The target is a response regulator of the LytR/AlgR family from Blautia. The site in play combines a helical stretch near its C-terminus with a short strand and nearby loops, and the binder is an antibody Fv.

Target sequence: MDITYVENIGRNVRYNLQSGRKIEAGRRNGTFEEVVAPLADEKEFVQTHKSFFVNLKYIKSIRENHVLLDNGTEIPVAKRRKTELQNKYMAYTFGDEII

Starting design: VH: EVQLVESGGGLVQPDGSLRLSCAVSGYSVDDPHIGNWIRQTPGKGLEWVASVFVGGPPRYNPSVKGRITISRDGSKNTFYLQMNSLRAEDTAVYYCAKDILLDVFFVPGVWGQGTLVTVSS VL: DIQLTQSPSSLSASVGDRVTITCRASKSVIKYKYNYLNWYQQKPGRAPKLLIYAASRLQSGVPSRFSGSGSGTDFTLTISSLQPEDFATYYCQQRRSFPLTFGQGTKVEIK

Backbone model:
């Protein structure tokens, strides 16, 4: 399962796959953060916005206010989340092998 | 406009110590970035020395590990290279360089003009 | 560690010539689908200037006569029509992994 990003739409959650297929998970139980928490434990994912959770693997460009994905989709990045995004991308790129 | 200015170079005796400074303008050393020291000699060409990260541990070239410490100071908007136990092979022009983010690549893209360190014998 | 070997060490060419410089890595510089290989130009008494990143992507403000190609371990910098201001030394550089490493340099002289 190759998820590119997860989107919160009202109380529904949409999983966007690398193939272009979209999986609608229906009405969520709990908050968006709680629903995506199993993915948040993986080093490849970051929350860019309260409504968006993005797989770092599919980011083509990190821009001032959004990320551009390989398929051309633009995902917003909240100002307060920009530092976390860049730090996670640095760790993903360079590997945080030793503390 | 981002600018980096190195200082603190000069003549030093073997086994001496020296601290190089890289004063940064147009960007905060506390913002996400990678600060680098890279040195150049005619014999070894360009050689990476150390990098400092916001939010991660610094990295060092194994050839200088144990003798060199890289650090940053947000109040002075400066990052530093502390060099101890200096040897003749440490003679070089030392550049500081800041990574820029191009697409998804962190690349040393803004460089100072360098400061010469000479370790006399 | 990933070592980079450039060739030639130096060359002389005339204005208008096509110039090709190669860079060979001791190990692949690919990580996650990208080539972490950059090219720099350095003129005497000045710091290196970034020309090409990610093997083939042209940095802003760099003339289009410069191009990069290759993947994995073998890379080429090409100057399609050499100009007098291109007299410089050229370096490849990788950061697929630490330590960062540079090629030995290729000095381009204009005849």
């Amino acid at each position: 399962m190759d998820i590119t990003y997860v989107e919160n739409i009202g109380r529904n959650v949409r999983y966007n796959l690398q193939s272009g297929r979209k999986i609608e998970a229906g009405r969520r139980n709990g908050t968006f953060e709680e629903v995506v928490a199993p993915l948040a434990d993986e080093k490849e994912f970051v929350q860019t916005h309260k409504s968006f959770f993005v797989n770092l693997k599919y980011i083509k460009s990190i821009r001032e206010n959004h990320v551009l994905l390989d398929n051309g989709t633009e995902i917003p990045v909240a100002k307060r989340r920009k530092t976390e995004l860049q730090n996670k991308y640095m760790a993903y790129t360079f590997g945080d092998e030793i503390i | 406009e981002v600018q980096l200015v190195e200082s603190g170079g000069g003549l030093v005796q073997p086994d001496g110590s020296l601290r190089l400074s890289c004063a940064v303008s147009g960007y905060s050393v506390d913002d996400p970035h990678i600060g680098n020291w890279i040195r150049q000699t005619p014999g070894k060409g360009l050689e990476w020395v150390a990098s400092v990260f916001v939010g991660g541990p610094p990295r060092y070239n194994p050839s200088v590990k144990g003798r060199i410490t890289i650090s940053r100071d947000g109040s002075k908007n400066t990052f530093y290279l502390q060099m101890n136990s200096l040897r003749a092979e440490d003679t070089a022009v030392y550049y500081c360089a800041k990574d820029i983010l191009l697409d998804v690549f962190f690349v040393p893209g803004v460089w100072g003009q360098g400061t010469l360190v000479t370790v006399s014998s | 560690d990933i070592q980079l070997t450039q060739s030639p060490s130096s060359l002389s060419a005339s204005v208008g010539d096509r110039v090709t410089i190669t860079c060979r890595a001791s190990k692949s510089v690919i990580k996650y689908k990208y080539n972490y290989l950059n090219w720099y130009q350095q003129k005497p008494g000045r710091a290196p200037k970034l020309l090409i990143y990610a093997a083939s992507r042209l940095q802003s403000g760099v003339p289009s006569r410069f191009s990069g190609s290759g993947s994995g371990t073998d890379f080429t910098l090409t100057i399609s029509s050499l100009q007098p201001e291109d007299f410089a030394t050229y370096y490849c550089q990788q950061r697929r992994s630490f330590p960062l490493t540079f090629g030995q340099g290729t000095k381009v002289e204009i005849k």

Every structure and outcome here is computed rather than measured. Residues are numbered sequentially along each chain, and each candidate is made from and compared with the incumbent, the best design so far.

Suppose heavy-chain Val104→Ser is introduced in CDR-H3. What happens to binding?

Prediction: It probably weakens sharply. Valine nestles against the target's Ile59, Lys60, Ser61 and Tyr89, while the serine variant cannot be placed reliably. A small polar side chain is presumably a poor filler for this largely nonpolar spot.

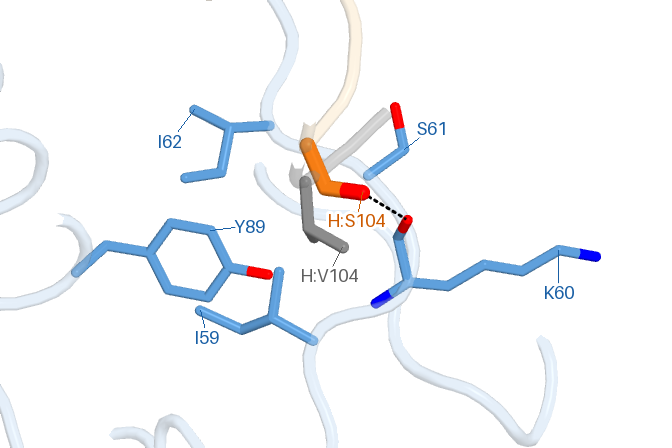
Heavy-chain Val104→Ser, with the old side chain gray, the new one orange, and target residues including Ile59 and Tyr89 blue. The close-ups each come from a single predicted structure, whose polar contacts are dashed; the text follows the consensus of the predictions, so the two can differ.

Is the interaction likely to be reinforced by heavy-chain Asp103→Leu, next door?

Prediction: No, likely badly undermined. Asp103 makes a backbone-to-backbone hydrogen bond with target Ile62, and with leucine no dependable pose emerges. Leucine has the same backbone groups, so that bond alone does not explain the loss.

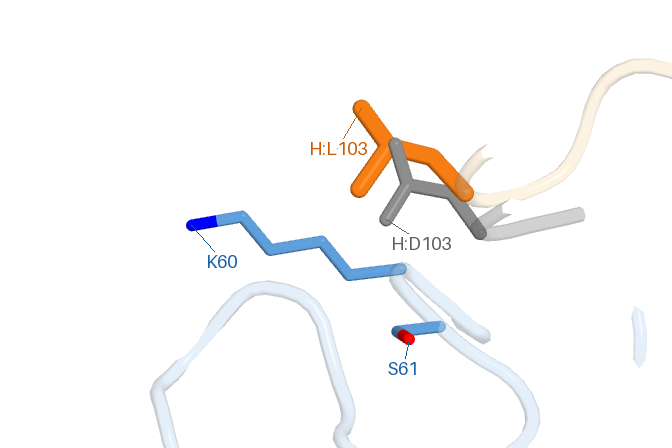
Heavy-chain Asp103→Leu beside target Lys60 and Ser61.

How does light-chain Phe98→Val, in CDR-L3, stack up against the incumbent on binding?

Prediction: Far behind it. The original ring rests on target Phe94, whereas the valine variant's placement is uncertain. Valine is hydrophobic too, but may be too short to replace a contact between aromatic rings.

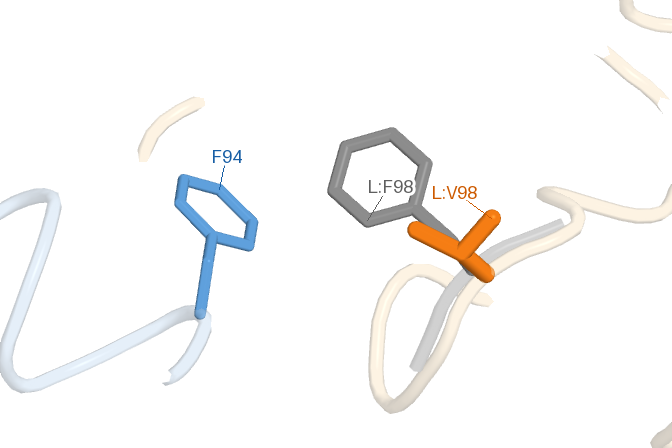
Light-chain Phe98→Val near target Phe94, with the variant laid onto the earlier pose.

With heavy-chain Phe106→Trp and light-chain Tyr34→Leu, does the antibody still hold on as well?

Prediction: No, much less well. In CDR-H3, Phe106 presses against target Met90 and Phe94, while Tyr34 in CDR-L1 only grazes target Ile59, Lys60 and Asp70. The candidate has no trustworthy pose. Tryptophan may crowd the helix, but either swap could be responsible.

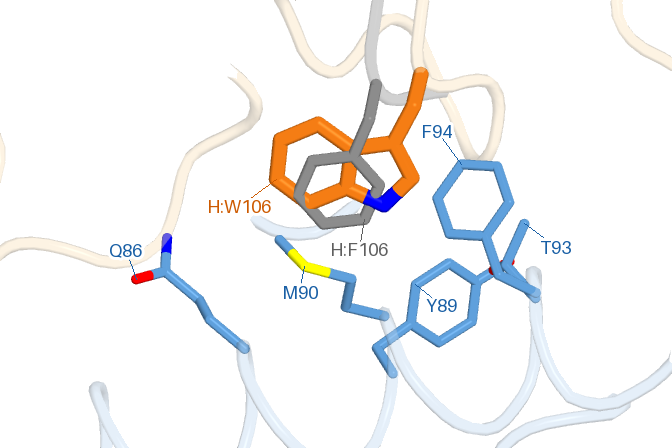
Heavy-chain Phe106→Trp among target Tyr89, Met90 and Phe94.

How does light-chain Phe98→Tyr change affinity?

Prediction: It probably lowers it greatly. The ring that meets target Phe94 gains only a hydroxyl, yet the bound arrangement becomes uncertain. Perhaps this spot has neither room nor a partner for a polar tip.

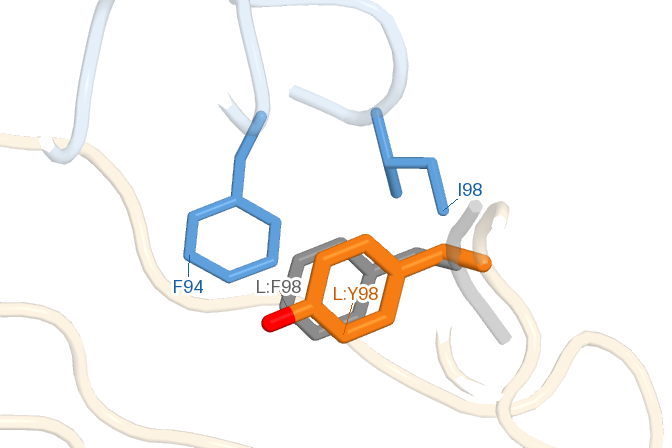
Light-chain Phe98→Tyr beside target Phe94 and Ile98.

Suppose CDR-H2 takes heavy-chain Pro57→Asn. What happens to binding?

Prediction: It probably weakens. Proline merely brushes target Ile98, and the asparagine variant yields no clear pose. So light a contact does little to explain the decline.

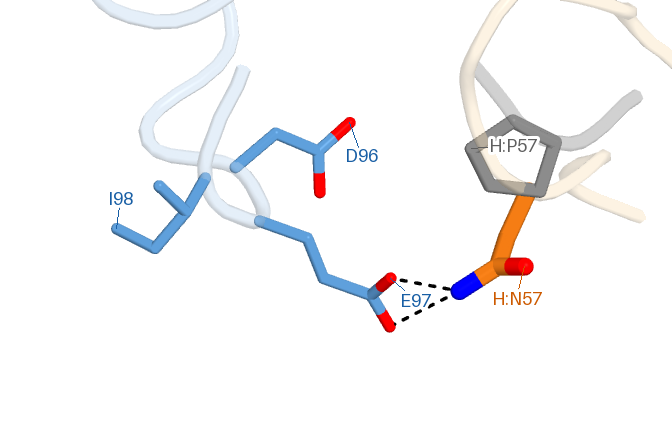
Heavy-chain Pro57→Asn near target Asp96, Glu97 and Ile98.

Is heavy-chain Phe53→Lys, also in CDR-H2, likely to reinforce the interaction?

Prediction: No, it likely undermines it severely. Phe53 only skims target Met90, but with lysine the antibody is no longer placed with confidence. Bringing a charge next to a hydrophobic surface may be the cost.

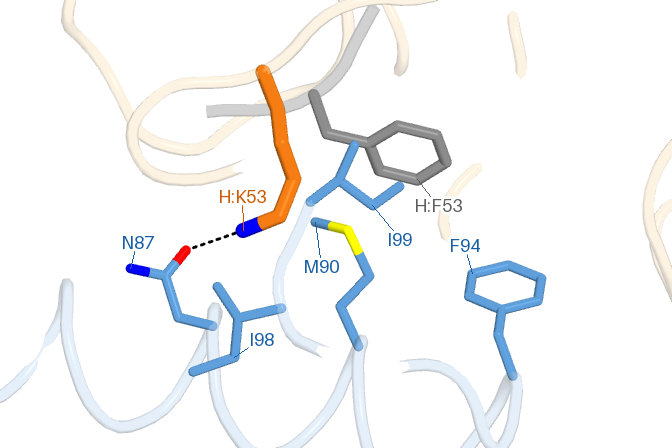
Heavy-chain Phe53→Lys near target Met90, Phe94 and Ile98.

How does a candidate with heavy-chain Leu101→Thr and light-chain Tyr36→His compare with the incumbent on binding?

Prediction: It falls far behind. Leu101 in CDR-H3 leans on target Ile62, and Tyr36 in CDR-L1 on target Thr93. Both replacements are smaller and more polar, which could loosen the packing, but there is no reliable pose to inspect and their effects cannot be separated.

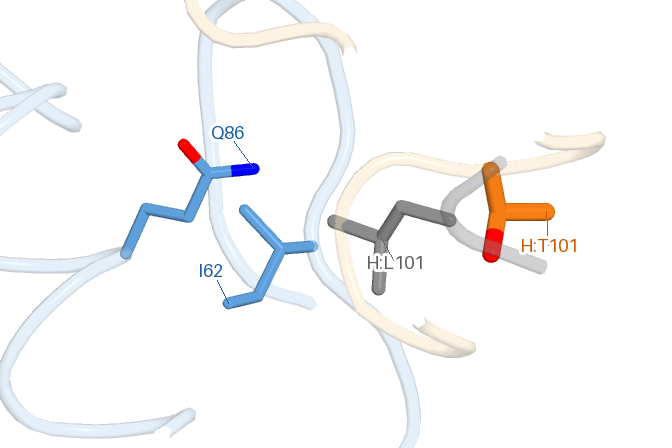
Heavy-chain Leu101→Thr beside target Ile62 and Gln86.

Does the light-chain Arg95→Tyr variant grip the target as well as before?

Prediction: No, its hold is far weaker. This CDR-L3 arginine lies against target Phe94, and tyrosine leaves the docking in doubt. Arginine's long, positively charged side chain can pair well with an aromatic face, which a stiffer, neutral ring may fail to reproduce here.

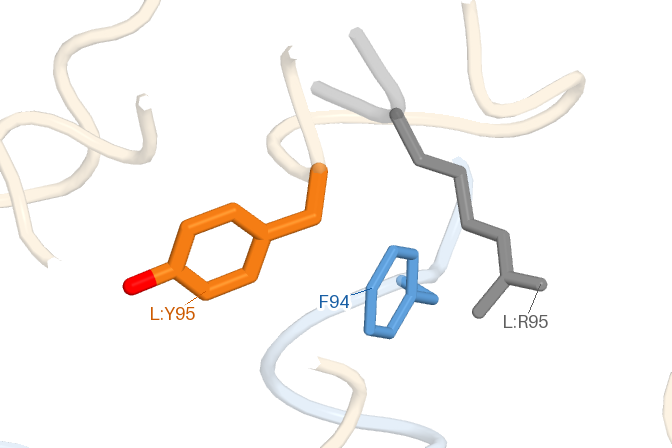
Light-chain Arg95→Tyr beside target Phe94.

What does light-chain Tyr32→His, in CDR-L1, do to affinity?

Prediction: It probably raises it substantially, and this candidate becomes the incumbent. Tyrosine both contacts target Tyr92 and hydrogen-bonds to its backbone. Histidine keeps the packing and drops the bond, while light-chain Tyr34 gains a hydrogen bond to the backbone of target Ile59. The smaller ring may let the loop settle more comfortably.

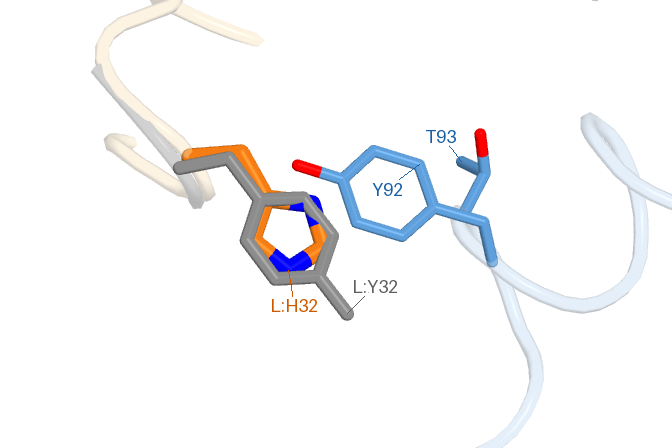
Light-chain Tyr32→His beside target Tyr92 and Thr93.

Suppose light-chain Phe98→Leu goes into this new incumbent. How does binding respond?

Prediction: It probably weakens a great deal. Phe98 now sits against target Phe94 and Glu97. Leucine retains a backbone hydrogen bond to that glutamate but loses the packing. With valine and tyrosine also faring poorly, the position appears to need a flat, wholly nonpolar ring.

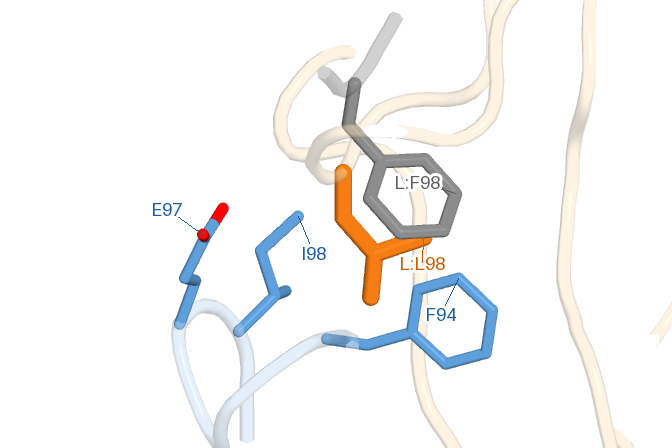
Light-chain Phe98→Leu near target Phe94, Glu97 and Ile98.

Are light-chain Lys31→Gly and His32→Arg together likely to reinforce the interaction?

Prediction: No, they likely undermine it. Glycine gives up lysine's salt bridge to target Glu97 and its hydrogen bond to the backbone of target Thr93. Arginine meets target Ile98 in place of Tyr92. The antibody shifts, gaining CDR-H2 contacts but losing heavy-chain packing on target Ile62, Thr83 and Gln86. Neither swap can be blamed alone.

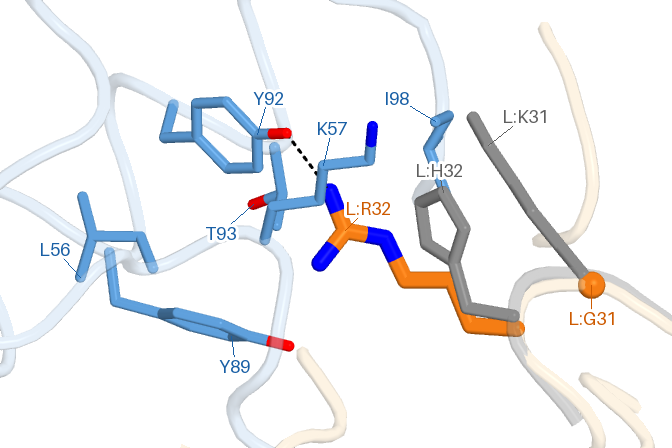
Light-chain Lys31→Gly and His32→Arg near target Tyr92, Thr93 and Ile98, with the old binder laid onto the new pose.

Where does pairing heavy-chain Ile34→Leu with light-chain Arg96→Leu leave binding, relative to the incumbent?

Prediction: Far behind. In CDR-H1, Ile34 spans target Met90 and Phe94, but leucine reaches only the latter. The CDR-L3 swap removes a faint contact with target Glu97. The pose moves again, and heavy-chain Leu101 leaves target Ile62. Isoleucine's branching may matter, though this pair does not isolate it.

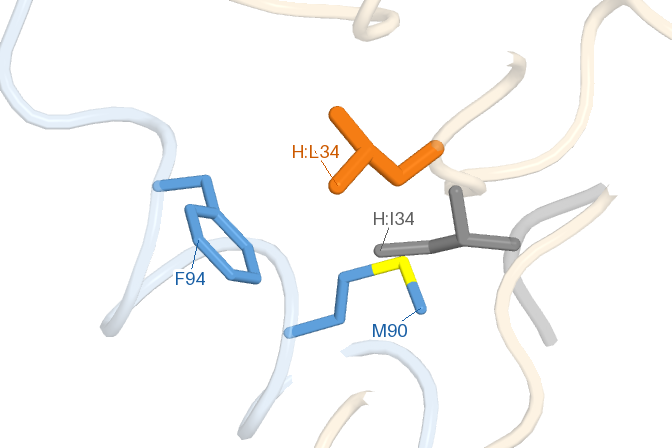
Heavy-chain Ile34→Leu beside target Met90 and Phe94.

Does a candidate carrying heavy-chain Arg59→Gly and light-chain Tyr36→Leu hold on as well as before?

Prediction: No, far less well. Arg59 in CDR-H2 hydrogen-bonds to the backbone of target Glu97, whereas glycine just grazes target Ile98 and Ile99. Leucine fails to keep tyrosine's contact with target Thr93, and CDR-L1 also loses hydrogen bonds to the target backbone at Lys57 and Ile59. Either shortened side chain could contribute.

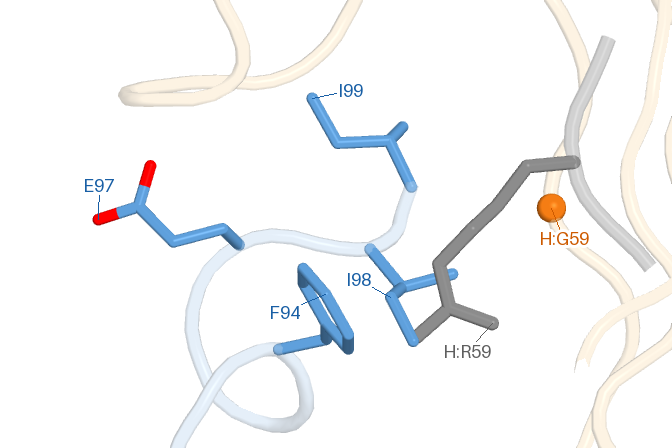
Heavy-chain Arg59→Gly near target Glu97, Ile98 and Ile99.

How does heavy-chain Val54→Pro, in CDR-H2, change affinity?

Prediction: It probably raises it, so the swap joins the incumbent. Valine hardly reaches target Asn87, while proline fits against target Met90. Its compact nonpolar ring suits methionine and may steady the loop, apparently outweighing a lost hydrogen bond from light-chain Lys33 to the backbone of target Lys57.

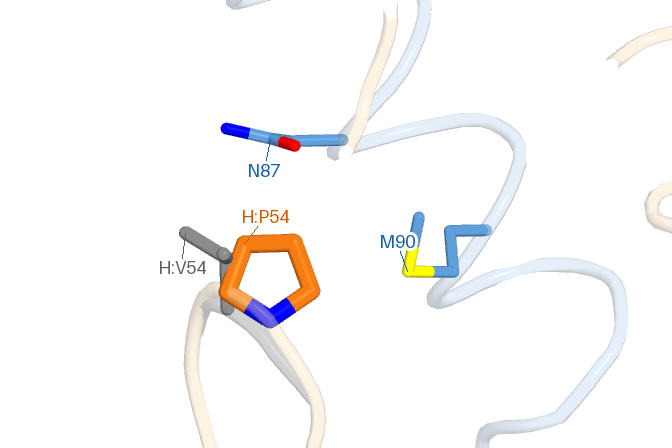
Heavy-chain Val54→Pro beside target Asn87 and Met90.

Suppose heavy-chain Ser28→Thr and Pro57→Ser arrive together. What happens to binding?

Prediction: It likely improves, and both are kept. Position 28 in CDR-H1 makes no lasting contact either way, but Ser57 settles against target Ile98, which proline only brushes. Heavy-chain Phe53 gains packing on target Met90 and light-chain Lys33 regains its bond to target Lys57. In exchange, heavy-chain Arg59 loses its packing and backbone bond with target Glu97, and light-chain Lys31 a salt bridge with target Asp96. Since asparagine fares worse at position 57 in an earlier background, serine's small size may matter more than removing proline, though neither swap is tested alone.

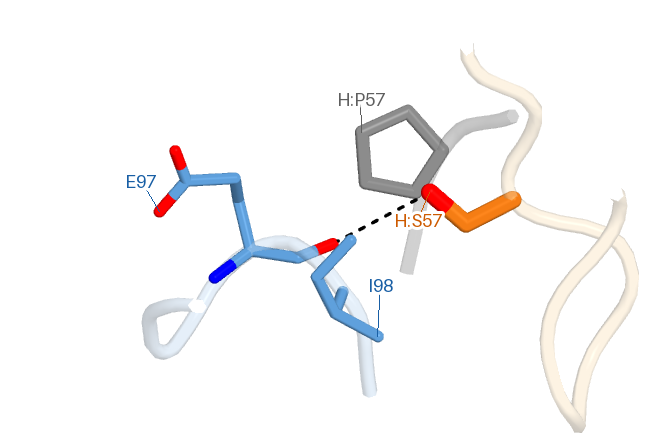
Heavy-chain Pro57→Ser beside target Glu97 and Ile98.

The best design overall carries light-chain Tyr32→His and heavy-chain Ser28→Thr, Val54→Pro and Pro57→Ser. It is predicted to bind far better than the start, with a confidently modelled interface.

Final design: VH: EVQLVESGGGLVQPDGSLRLSCAVSGYTVDDPHIGNWIRQTPGKGLEWVASVFPGGSPRYNPSVKGRITISRDGSKNTFYLQMNSLRAEDTAVYYCAKDILLDVFFVPGVWGQGTLVTVSS VL: DIQLTQSPSSLSASVGDRVTITCRASKSVIKHKYNYLNWYQQKPGRAPKLLIYAASRLQSGVPSRFSGSGSGTDFTLTISSLQPEDFATYYCQQRRSFPLTFGQGTKVEIK

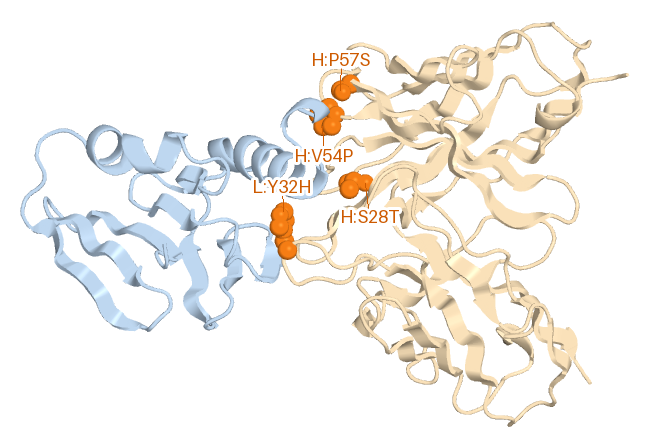
The final complex, with the target pale blue, the binder pale orange and side chains that differ from the start as orange spheres.

So what does this target want? The predictions favor closely fitted, mostly nonpolar cover over its Met90, Phe94 and Ile98. That comes from heavy-chain Ile34, Phe53, Pro54 and Phe106, with a small serine at 57, and from light-chain Arg95 and Phe98. Along the target's strand, they favor hydrophobic heavy-chain Leu101 and Val104, with Asp103 pairing backbone to backbone.

Around this core, the favored contacts are more polar. Light-chain Lys31, Lys33 and Tyr34 hydrogen-bond to the target backbone, while light-chain Lys33 and heavy-chain Arg59 bridge to target Asp70 and Glu97 respectively. A compact light-chain His32 suits target Tyr92, and light-chain Tyr36 covers target Thr93.

The predictions argue against serine at heavy-chain 104, lysine at heavy-chain 53 and leucine at heavy-chain 103, and against tyrosine at light-chain 95. At light-chain Phe98, even close substitutes are expected to be costly. They favor keeping the core intact and making modest changes in the neighboring CDR-L1 and CDR-H2 loops.